# An antibody Fv against a TrmB N-terminal domain protein

The target is a transcription regulator TrmB N-terminal domain-containing protein from the TACK group. The site spans its N-terminal tail, the helices that follow and a more distant loop.

Target sequence: MFNNIWRRSKLSLERVIKALERLGLTRIEAEVYVFTAKNGSQTILELCETLNYSKRQVNATLKTLIEEALITKKGNNYHAIPFEKALELLIEREKQEAQFVQERKEELLANWSKEK

Starting Fv: VH: QVQLQQSGGGSVKPGGSLKLSCSASGFSVKDSFMSWVRQTPEKRLEWVASMDEVGFKYYPDTVKGRFTISRDTVKNIVYLQMSSLRSEDTAMYYCVRDEDDGDYWGQGTTVTVSS VL: DVLLTQTPLSLPVSLGEQASISCRSSQSHTNVFSSGDVEWYLQKPGQSPKLLIYKASERASGVPDRFSGSGSGTDFTLKISRVEAEDLGIYYCFQIVGETGTFGGGTKLEIK

A model of the two together, with the target as the first chain:
Amino acid sequence: MFNNIWRRSKLSLERVIKALERLGLTRIEAEVYVFTAKNGSQTILELCETLNYSKRQVNATLKTLIEEALITKKGNNYHAIPFEKALELLIEREKQEAQFVQERKEELLANWSKEK
Amino acid sequence: QVQLQQSGGGSVKPGGSLKLSCSASGFSVKDSFMSWVRQTPEKRLEWVASMDEVGFKYYPDTVKGRFTISRDTVKNIVYLQMSSLRSEDTAMYYCVRDEDDGDYWGQGTTVTVSS
Amino acid sequence: DVLLTQTPLSLPVSLGEQASISCRSSQSHTNVFSSGDVEWYLQKPGQSPKLLIYKASERASGVPDRFSGSGSGTDFTLKISRVEAEDLGIYYCFQIVGETGTFGGGTKLEIK
């Protein structure tokens, strides 16, 4: 079942991917980031071939990851920031979003109470 | 050489709890990937829990939050704690040790959940 | 939410005939993170299940070479080139996607 030496490596990376999804990445975004961080710079074609996604999917994903500052583009090559930094950035983003809602808690509760 | 001796089965009412035991000999559970698989009365097989050698636990959604795999590396025993039991949990429960190109299964323990 | 569909549910054969069992996965996307590899298990009457094939095509230790597994993507097949009486029982496919595993519904191999 699970005790294949190849499978054990996959289980470890699956847990990293699941953690990134909990921090707001889509599955394809987490896979593209993790693969690039683990294996070094990638081209669009390398990502399409290795991850089995369309060029359109990979292009859209890279655009989002660049906007999130998780990946940088240098020419035709895409580079992931170090995993420790990516994790720190994503955790801090979630904290800031939670804090924003917390600061507005009384306002939100008051607005809810005005509705029938 | 390798043996998995199971115990702890029985009958319970819906909402009840049971703890299954799997006593291992001929190898150390500390160094092993251990799983629980159940077989329903209709002969369907369902994977229900796994634990790797570093202690990470894996469950399908059907039992997540209700079942807990654990181990005692001193006594060399693997456990399955089952809570909030339902009639669909009625099955023969197997303890399984995976190897690269083979497997070892316990003899099975029957769990019956009925009114 | 992976579903494995096995066909047929029951497979009567004569001794010495070839048997073929199909397993179809609802998981269509596979890559280096999301392997679609299938295992095959046999449960003989009165026994616990036992691994027969892993990694879609690799025979487990002690499995005769008349058993072969093939397939990729969503469609997987187990073939028995010449069925013997000891091959009778229920065959299950099994797939791991992500952190979870799913068995197929089973195929009962029986003699005509």

All structures and binding effects here are computed estimates that await experimental confirmation. Numbering is sequential along each chain, and residues without a VH or VL label belong to the target. Each variant is compared with the parent sequence, the best design so far.

## VL Ile96 to Phe and VL Glu99 to Pro

What this pair produces is weaker predicted binding. In the parent, VL Ile96 rests against target Met1, Phe2 and Arg7, and VL Glu99 against Leu11 and Glu14. The variant has no reliable pose; added bulk or a stiffened CDR-L3 could be responsible.

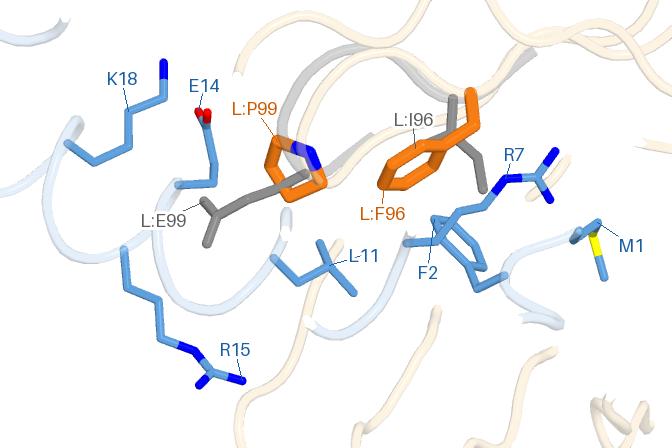
VL Ile96 to Phe and VL Glu99 to Pro near Met1, Phe2, Arg7, Leu11 and Glu14, with old side chains gray, new ones orange and target residues blue. Throughout, dashed lines are the polar contacts of just the one model drawn; the text counts only contacts that most of the models share.

## VH Asp100 to Asn and VL Ile96 to Pro

The prediction for this pair is unfavorable. VH Asp100 only grazes target Asn3, Asn4 and Ile5, and the variant cannot be placed with confidence. Both replacements tried for VL Ile96 accompany losses, though neither is tested alone.

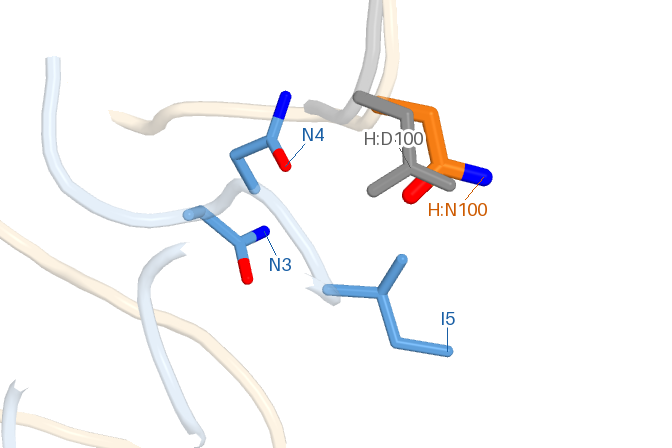
VH Asp100 to Asn, laid onto the parent's pose, beside Asn3, Asn4 and Ile5.

## VH Asp98 to Glu and VL Gly36 to Asp

The predicted affinity of this variant comes out ahead, and both mutations are kept. VH Glu98 preserves the hydrogen bonds to the target's Met1 and Phe2 backbone and adds one to that of Asn3. VL Asp36 makes no stable contact here. Elsewhere, VH Asp52 gains a salt bridge to Arg15, while VH Val96 and VL Glu39 release Met1. Neither mutation can take sole credit.

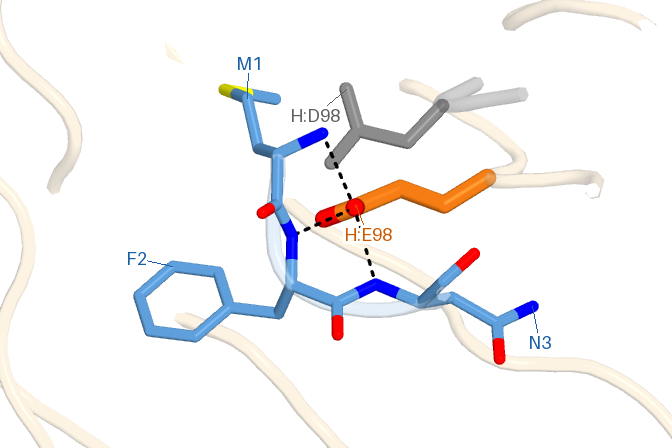
VH Asp98 to Glu against Met1, Phe2 and Asn3.

## VL Glu39 to Asp and VL Gly101 to Gln

This pair is flagged for a predicted affinity loss. VL Asp39 gains a salt bridge to target Arg7, and VL Gln101 brushes Leu11. However, the pose moves, pulling VH Phe33 off Phe2 and Asn3, and VH Val37 off Met1. The lost packing may outweigh the new charge pairing.

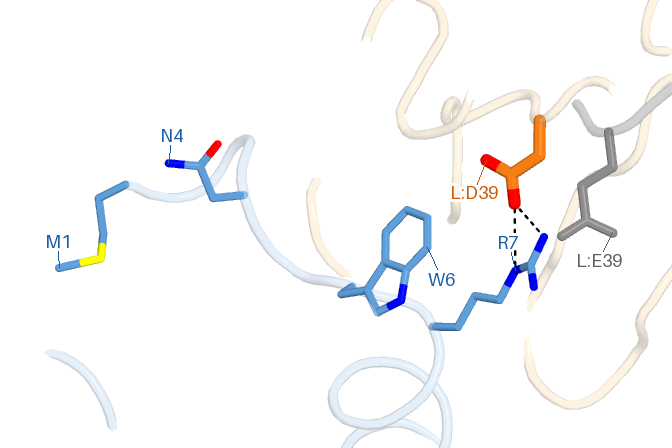
VL Glu39 to Asp near Met1, Asn4, Trp6 and Arg7.

## VH Phe33 to Ile

The modelled effect of this mutation on binding is strongly negative. The parent's CDR-H1 ring lies against target Phe2, Asn3, Arg8 and Leu11, and no dependable pose emerges without it. Isoleucine is hydrophobic too, but probably cannot replace that broad, flat surface.

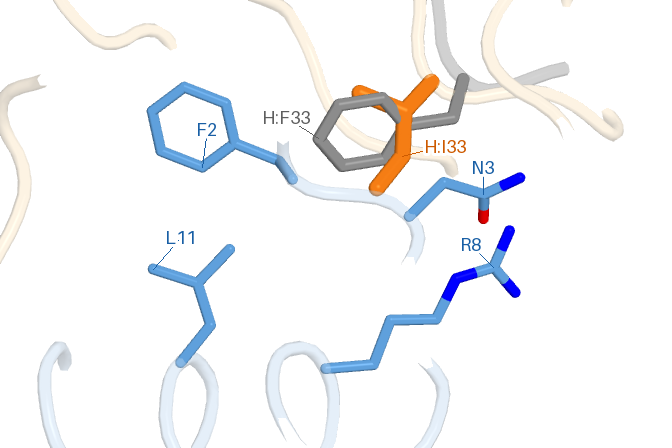
VH Phe33 to Ile among Phe2, Asn3, Arg8 and Leu11.

## VH Val96 to Ile and VL Asn31 to Asp

What these mutations produce is much weaker predicted binding, with an uncertain pose. VL Asn31 hydrogen-bonds to target Glu31 and the Leu51 backbone. Aspartate lacks its side-chain donor and would bring like charges together. That is a plausible cause, although VH Val96, at the edge of Met1, also changes.

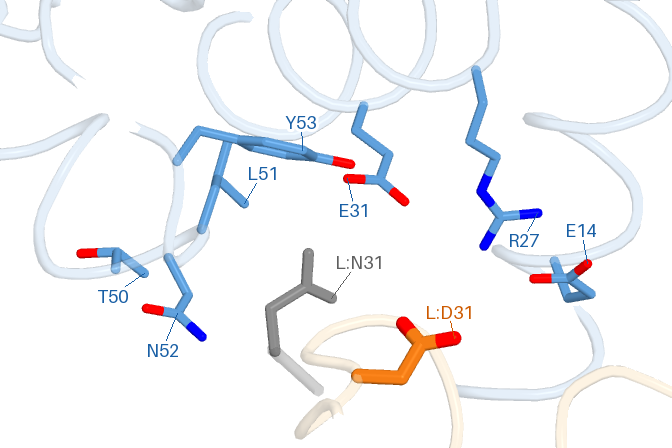
VL Asn31 to Asp near Glu31 and Leu51.

## VH Asp100 to Pro

The prediction for this mutation is favorable, and it joins the parent sequence. Proline skims target Asn3, Asn4 and Ile5 just as aspartate does, while VL Glu39 gains a hydrogen bond to Asn4. The benefit may be indirect, through a more constrained CDR-H3.

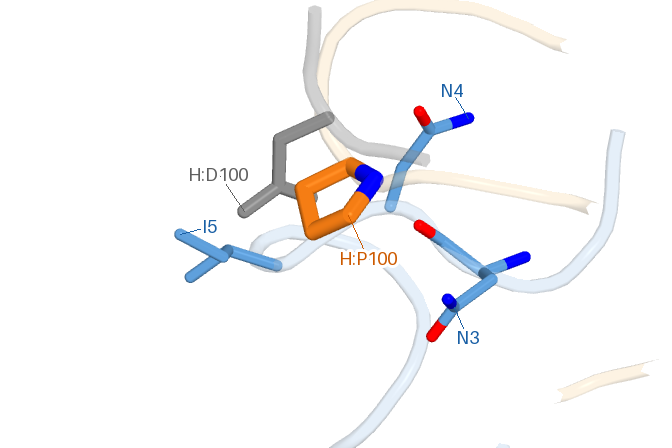
VH Asp100 to Pro beside Asn3, Asn4 and Ile5.

## VL Asn31 to Gly and VL Gly98 to Asn

The predicted affinity of this variant falls far behind, and its placement is unresolved. Glycine removes the amide that bonds to target Glu31, while VL Gly98 has little contact with Leu11 and Glu14 to lose. Both VL Asn31 replacements point to the amide's value, though each has a companion mutation.

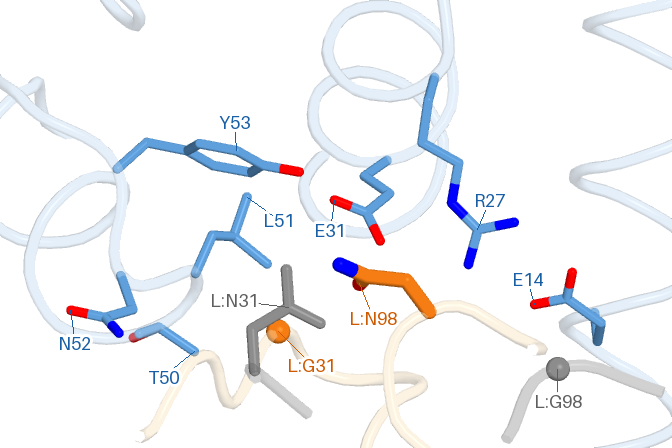
VL Asn31 to Gly and VL Gly98 to Asn, with Glu14, Arg27, Glu31 and Leu51.

## VL Thr30 to Leu

This mutation is flagged for a predicted affinity gain and is carried forward. Either residue bonds to target Asn52 through its backbone. Farther away, VL Phe94 gains contact with Phe2 and Arg7, and VH Phe33 leaves Leu11. Leucine may adjust how CDR-L1 sits, but its own contacts do not explain the gain.

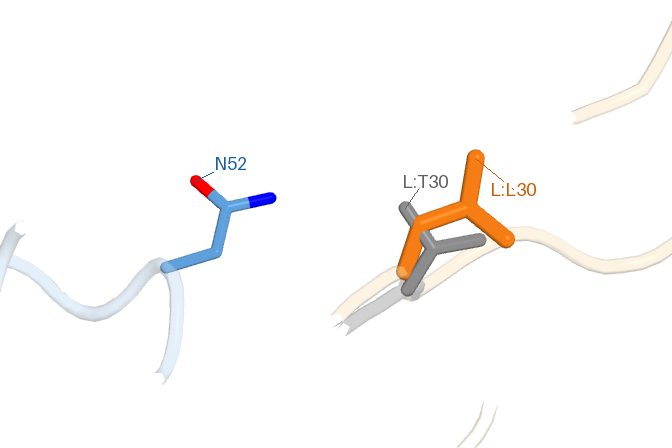
VL Thr30 to Leu beside Asn52.

## VL Ser35 to Val and VL Phe94 to Tyr

The modelled effect of this pair on binding is strongly negative. VL Val35 keeps the backbone hydrogen bond to target Lys10. VL Tyr94 retains Met1 but loses Phe2 and Arg7, suggesting that its hydroxyl fits poorly there, though valine may contribute.

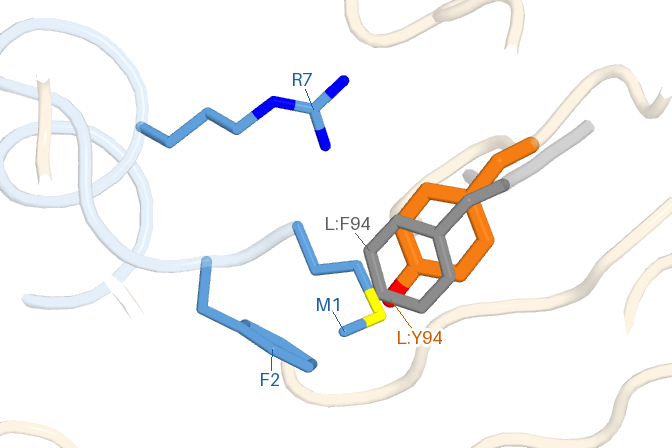
VL Phe94 to Tyr near Met1, Phe2 and Arg7.

## VH Phe33 to Arg

What this mutation produces is far weaker predicted binding, with no trustworthy pose. It removes the ring from target Phe2, Asn3 and Arg8 and would put positive charge near Arg8. Since isoleucine also fares badly, losing the ring is the likely shared cause.

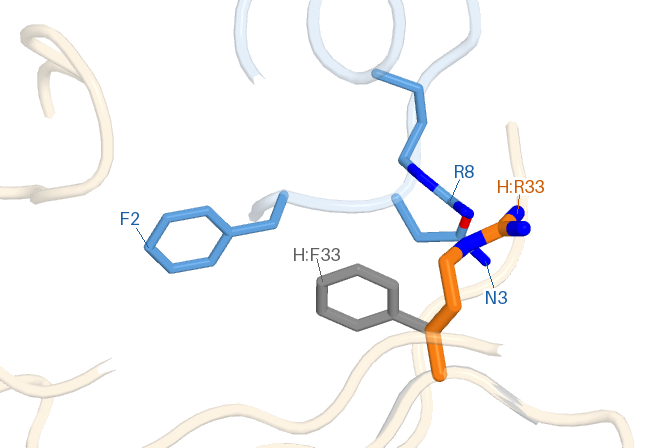
VH Phe33 to Arg, laid onto the parent's pose, near Phe2, Asn3 and Arg8.

## VL Leu30 to Gln and VL Asp36 to Leu

The prediction for this pair is highly unfavorable. VL Gln30 keeps the backbone bond to target Asn52. In the current parent, VL Asp36 touches Trp6 and forms a salt bridge with Arg7; leucine does neither. VL Phe94 also loses Phe2 and Arg7. The missing acid may matter, but so may the loss of VL Leu30.

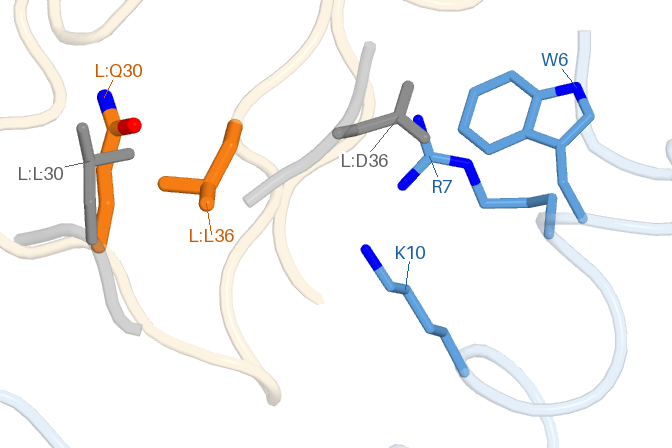
VL Leu30 to Gln and VL Asp36 to Leu, with Trp6, Arg7 and Lys10.

## VH Phe56 to Tyr and VL Gly98 to Tyr

The predicted affinity of this variant comes out ahead, and both tyrosines are retained. VH Tyr56 lies against target Arg15, as phenylalanine does. VL Tyr98 packs against Glu14 and Arg27, where glycine offers almost nothing. That added surface plausibly helps, although the mutations are not tested separately.

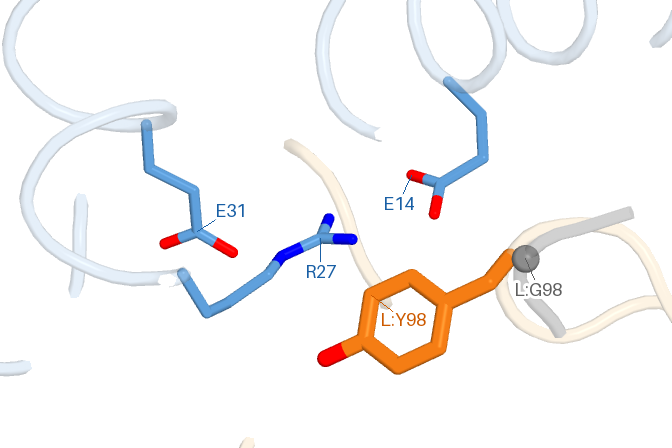
VL Gly98 to Tyr near Glu14, Arg27 and Glu31.

## VH Pro100 to Tyr and VL Gly101 to Lys

This pair is flagged for a large predicted affinity loss and yields no settled pose. The original residues hardly reach the target, VH Pro100 at Asn3 and VL Gly101 at Phe2. Lost contacts therefore explain little; crowding or altered loop shape is possible.

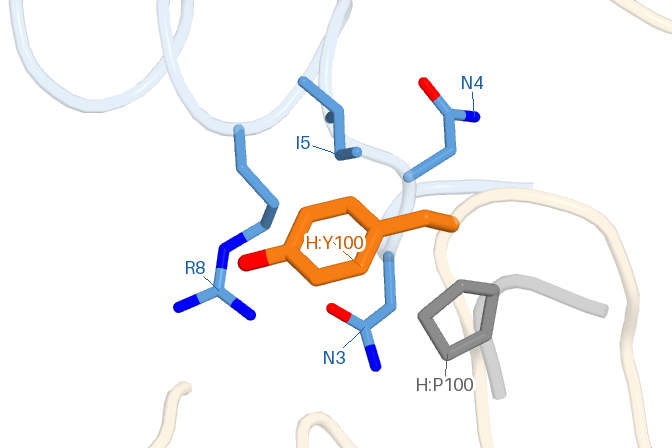
VH Pro100 to Tyr, laid onto the parent's pose, near Asn3, Asn4, Ile5 and Arg8.

## VL Ser35 to Tyr

The modelled effect of this mutation on binding is about neutral, so the parent stands. The hydrogen bond to target Lys10 uses the binder's backbone and survives with serine, valine or tyrosine. This tolerance hints that VL Tyr94 drives the earlier loss with VL Val35.

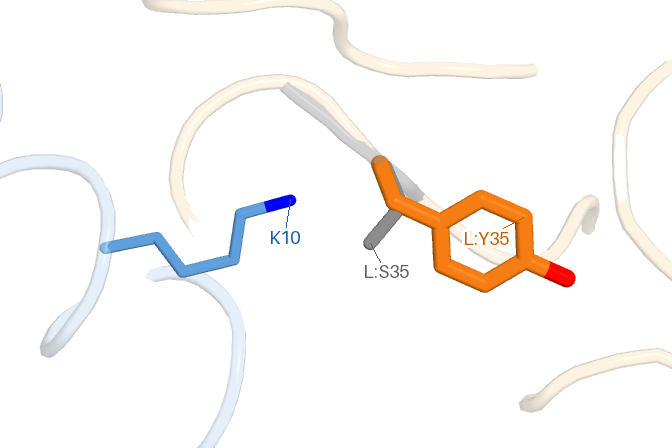
VL Ser35 to Tyr beside Lys10.

## VH Glu98 to Asp

What this reversion produces is essentially unaltered predicted binding, and glutamate stays. Here either acid bonds to the backbone of target Met1, Phe2 and Asn3. The earlier paired gain may therefore owe more to VL Asp36, although the background has since changed.

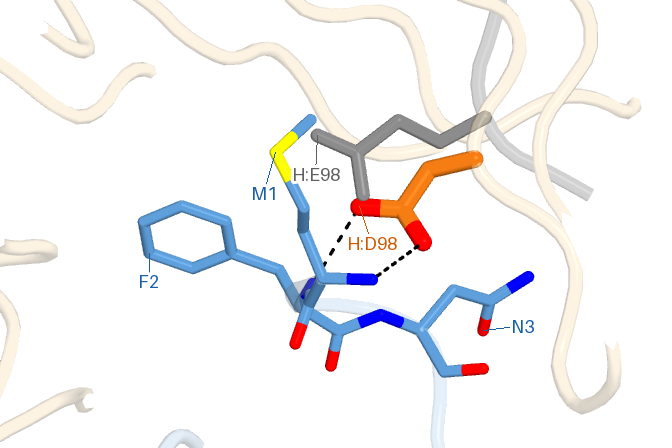
VH Glu98 to Asp against Met1, Phe2 and Asn3.

## VL Phe33 to Leu

The prediction for this mutation is highly unfavorable. The CDR-L1 ring nestles among target Ile17, Glu31, Val34, Phe35 and Leu51, whereas leucine reaches only Glu31 and Leu51. It probably underfills this largely hydrophobic pocket, and a new salt bridge from VL Asp36 to Lys10 does not compensate.

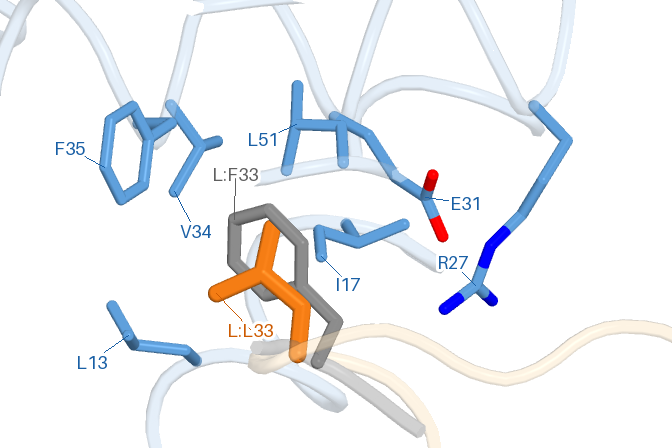
VL Phe33 to Leu among Ile17, Glu31, Val34, Phe35 and Leu51.

## The resulting design

The best design carries VH Tyr56, Glu98 and Pro100 with VL Leu30, Asp36 and Tyr98. It is predicted to bind far better than the starting Fv, with a confidently modelled interface.

Final Fv: VH: QVQLQQSGGGSVKPGGSLKLSCSASGFSVKDSFMSWVRQTPEKRLEWVASMDEVGYKYYPDTVKGRFTISRDTVKNIVYLQMSSLRSEDTAMYYCVREEPDGDYWGQGTTVTVSS VL: DVLLTQTPLSLPVSLGEQASISCRSSQSHLNVFSSDDVEWYLQKPGQSPKLLIYKASERASGVPDRFSGSGSGTDFTLKISRVEAEDLGIYYCFQIVYETGTFGGGTKLEIK

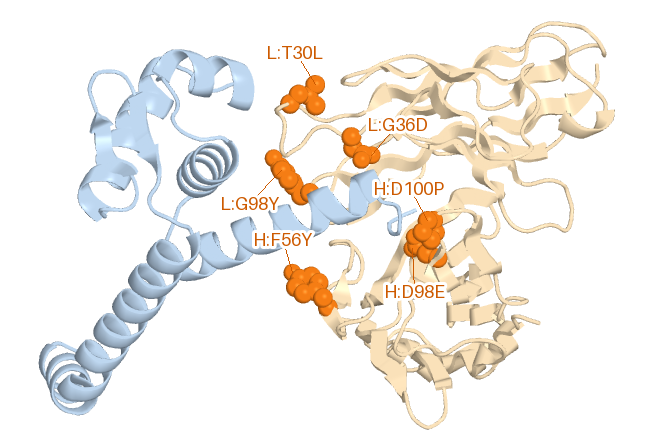
The final complex, with the target pale blue, the binder pale orange and side chains that differ from the start as orange spheres.

## What this target wants from a binder

The predictions favor aromatic anchors in two regions. VH Phe33 covers the target's N-terminal segment, supported by VL Phe94 and VL Ile96, while VL Phe33 fills the pocket around Ile17, Val34, Phe35 and Leu51.

Around these, the models favor either acid at VH 98 for the tail's backbone and an amide at VL 31 for Glu31. Acids also meet the target's arginines: VL Asp36 and VL Glu39 at Arg7, VH Glu53 at Arg8 and VH Asp52 at Arg15. VH Pro100 and VL Leu30 each help, apparently indirectly. Tyrosines at VH 56 and VL 98 are favored as a pair, and VL 35 accepts serine or tyrosine.

The clearest change to avoid is replacing either Phe33 with a nonaromatic residue. Paired mutations also argue, less directly, against removing VL Asn31 or VL Asp36, altering VL Ile96, enlarging VL Gly101 or adding a hydroxyl to VL Phe94.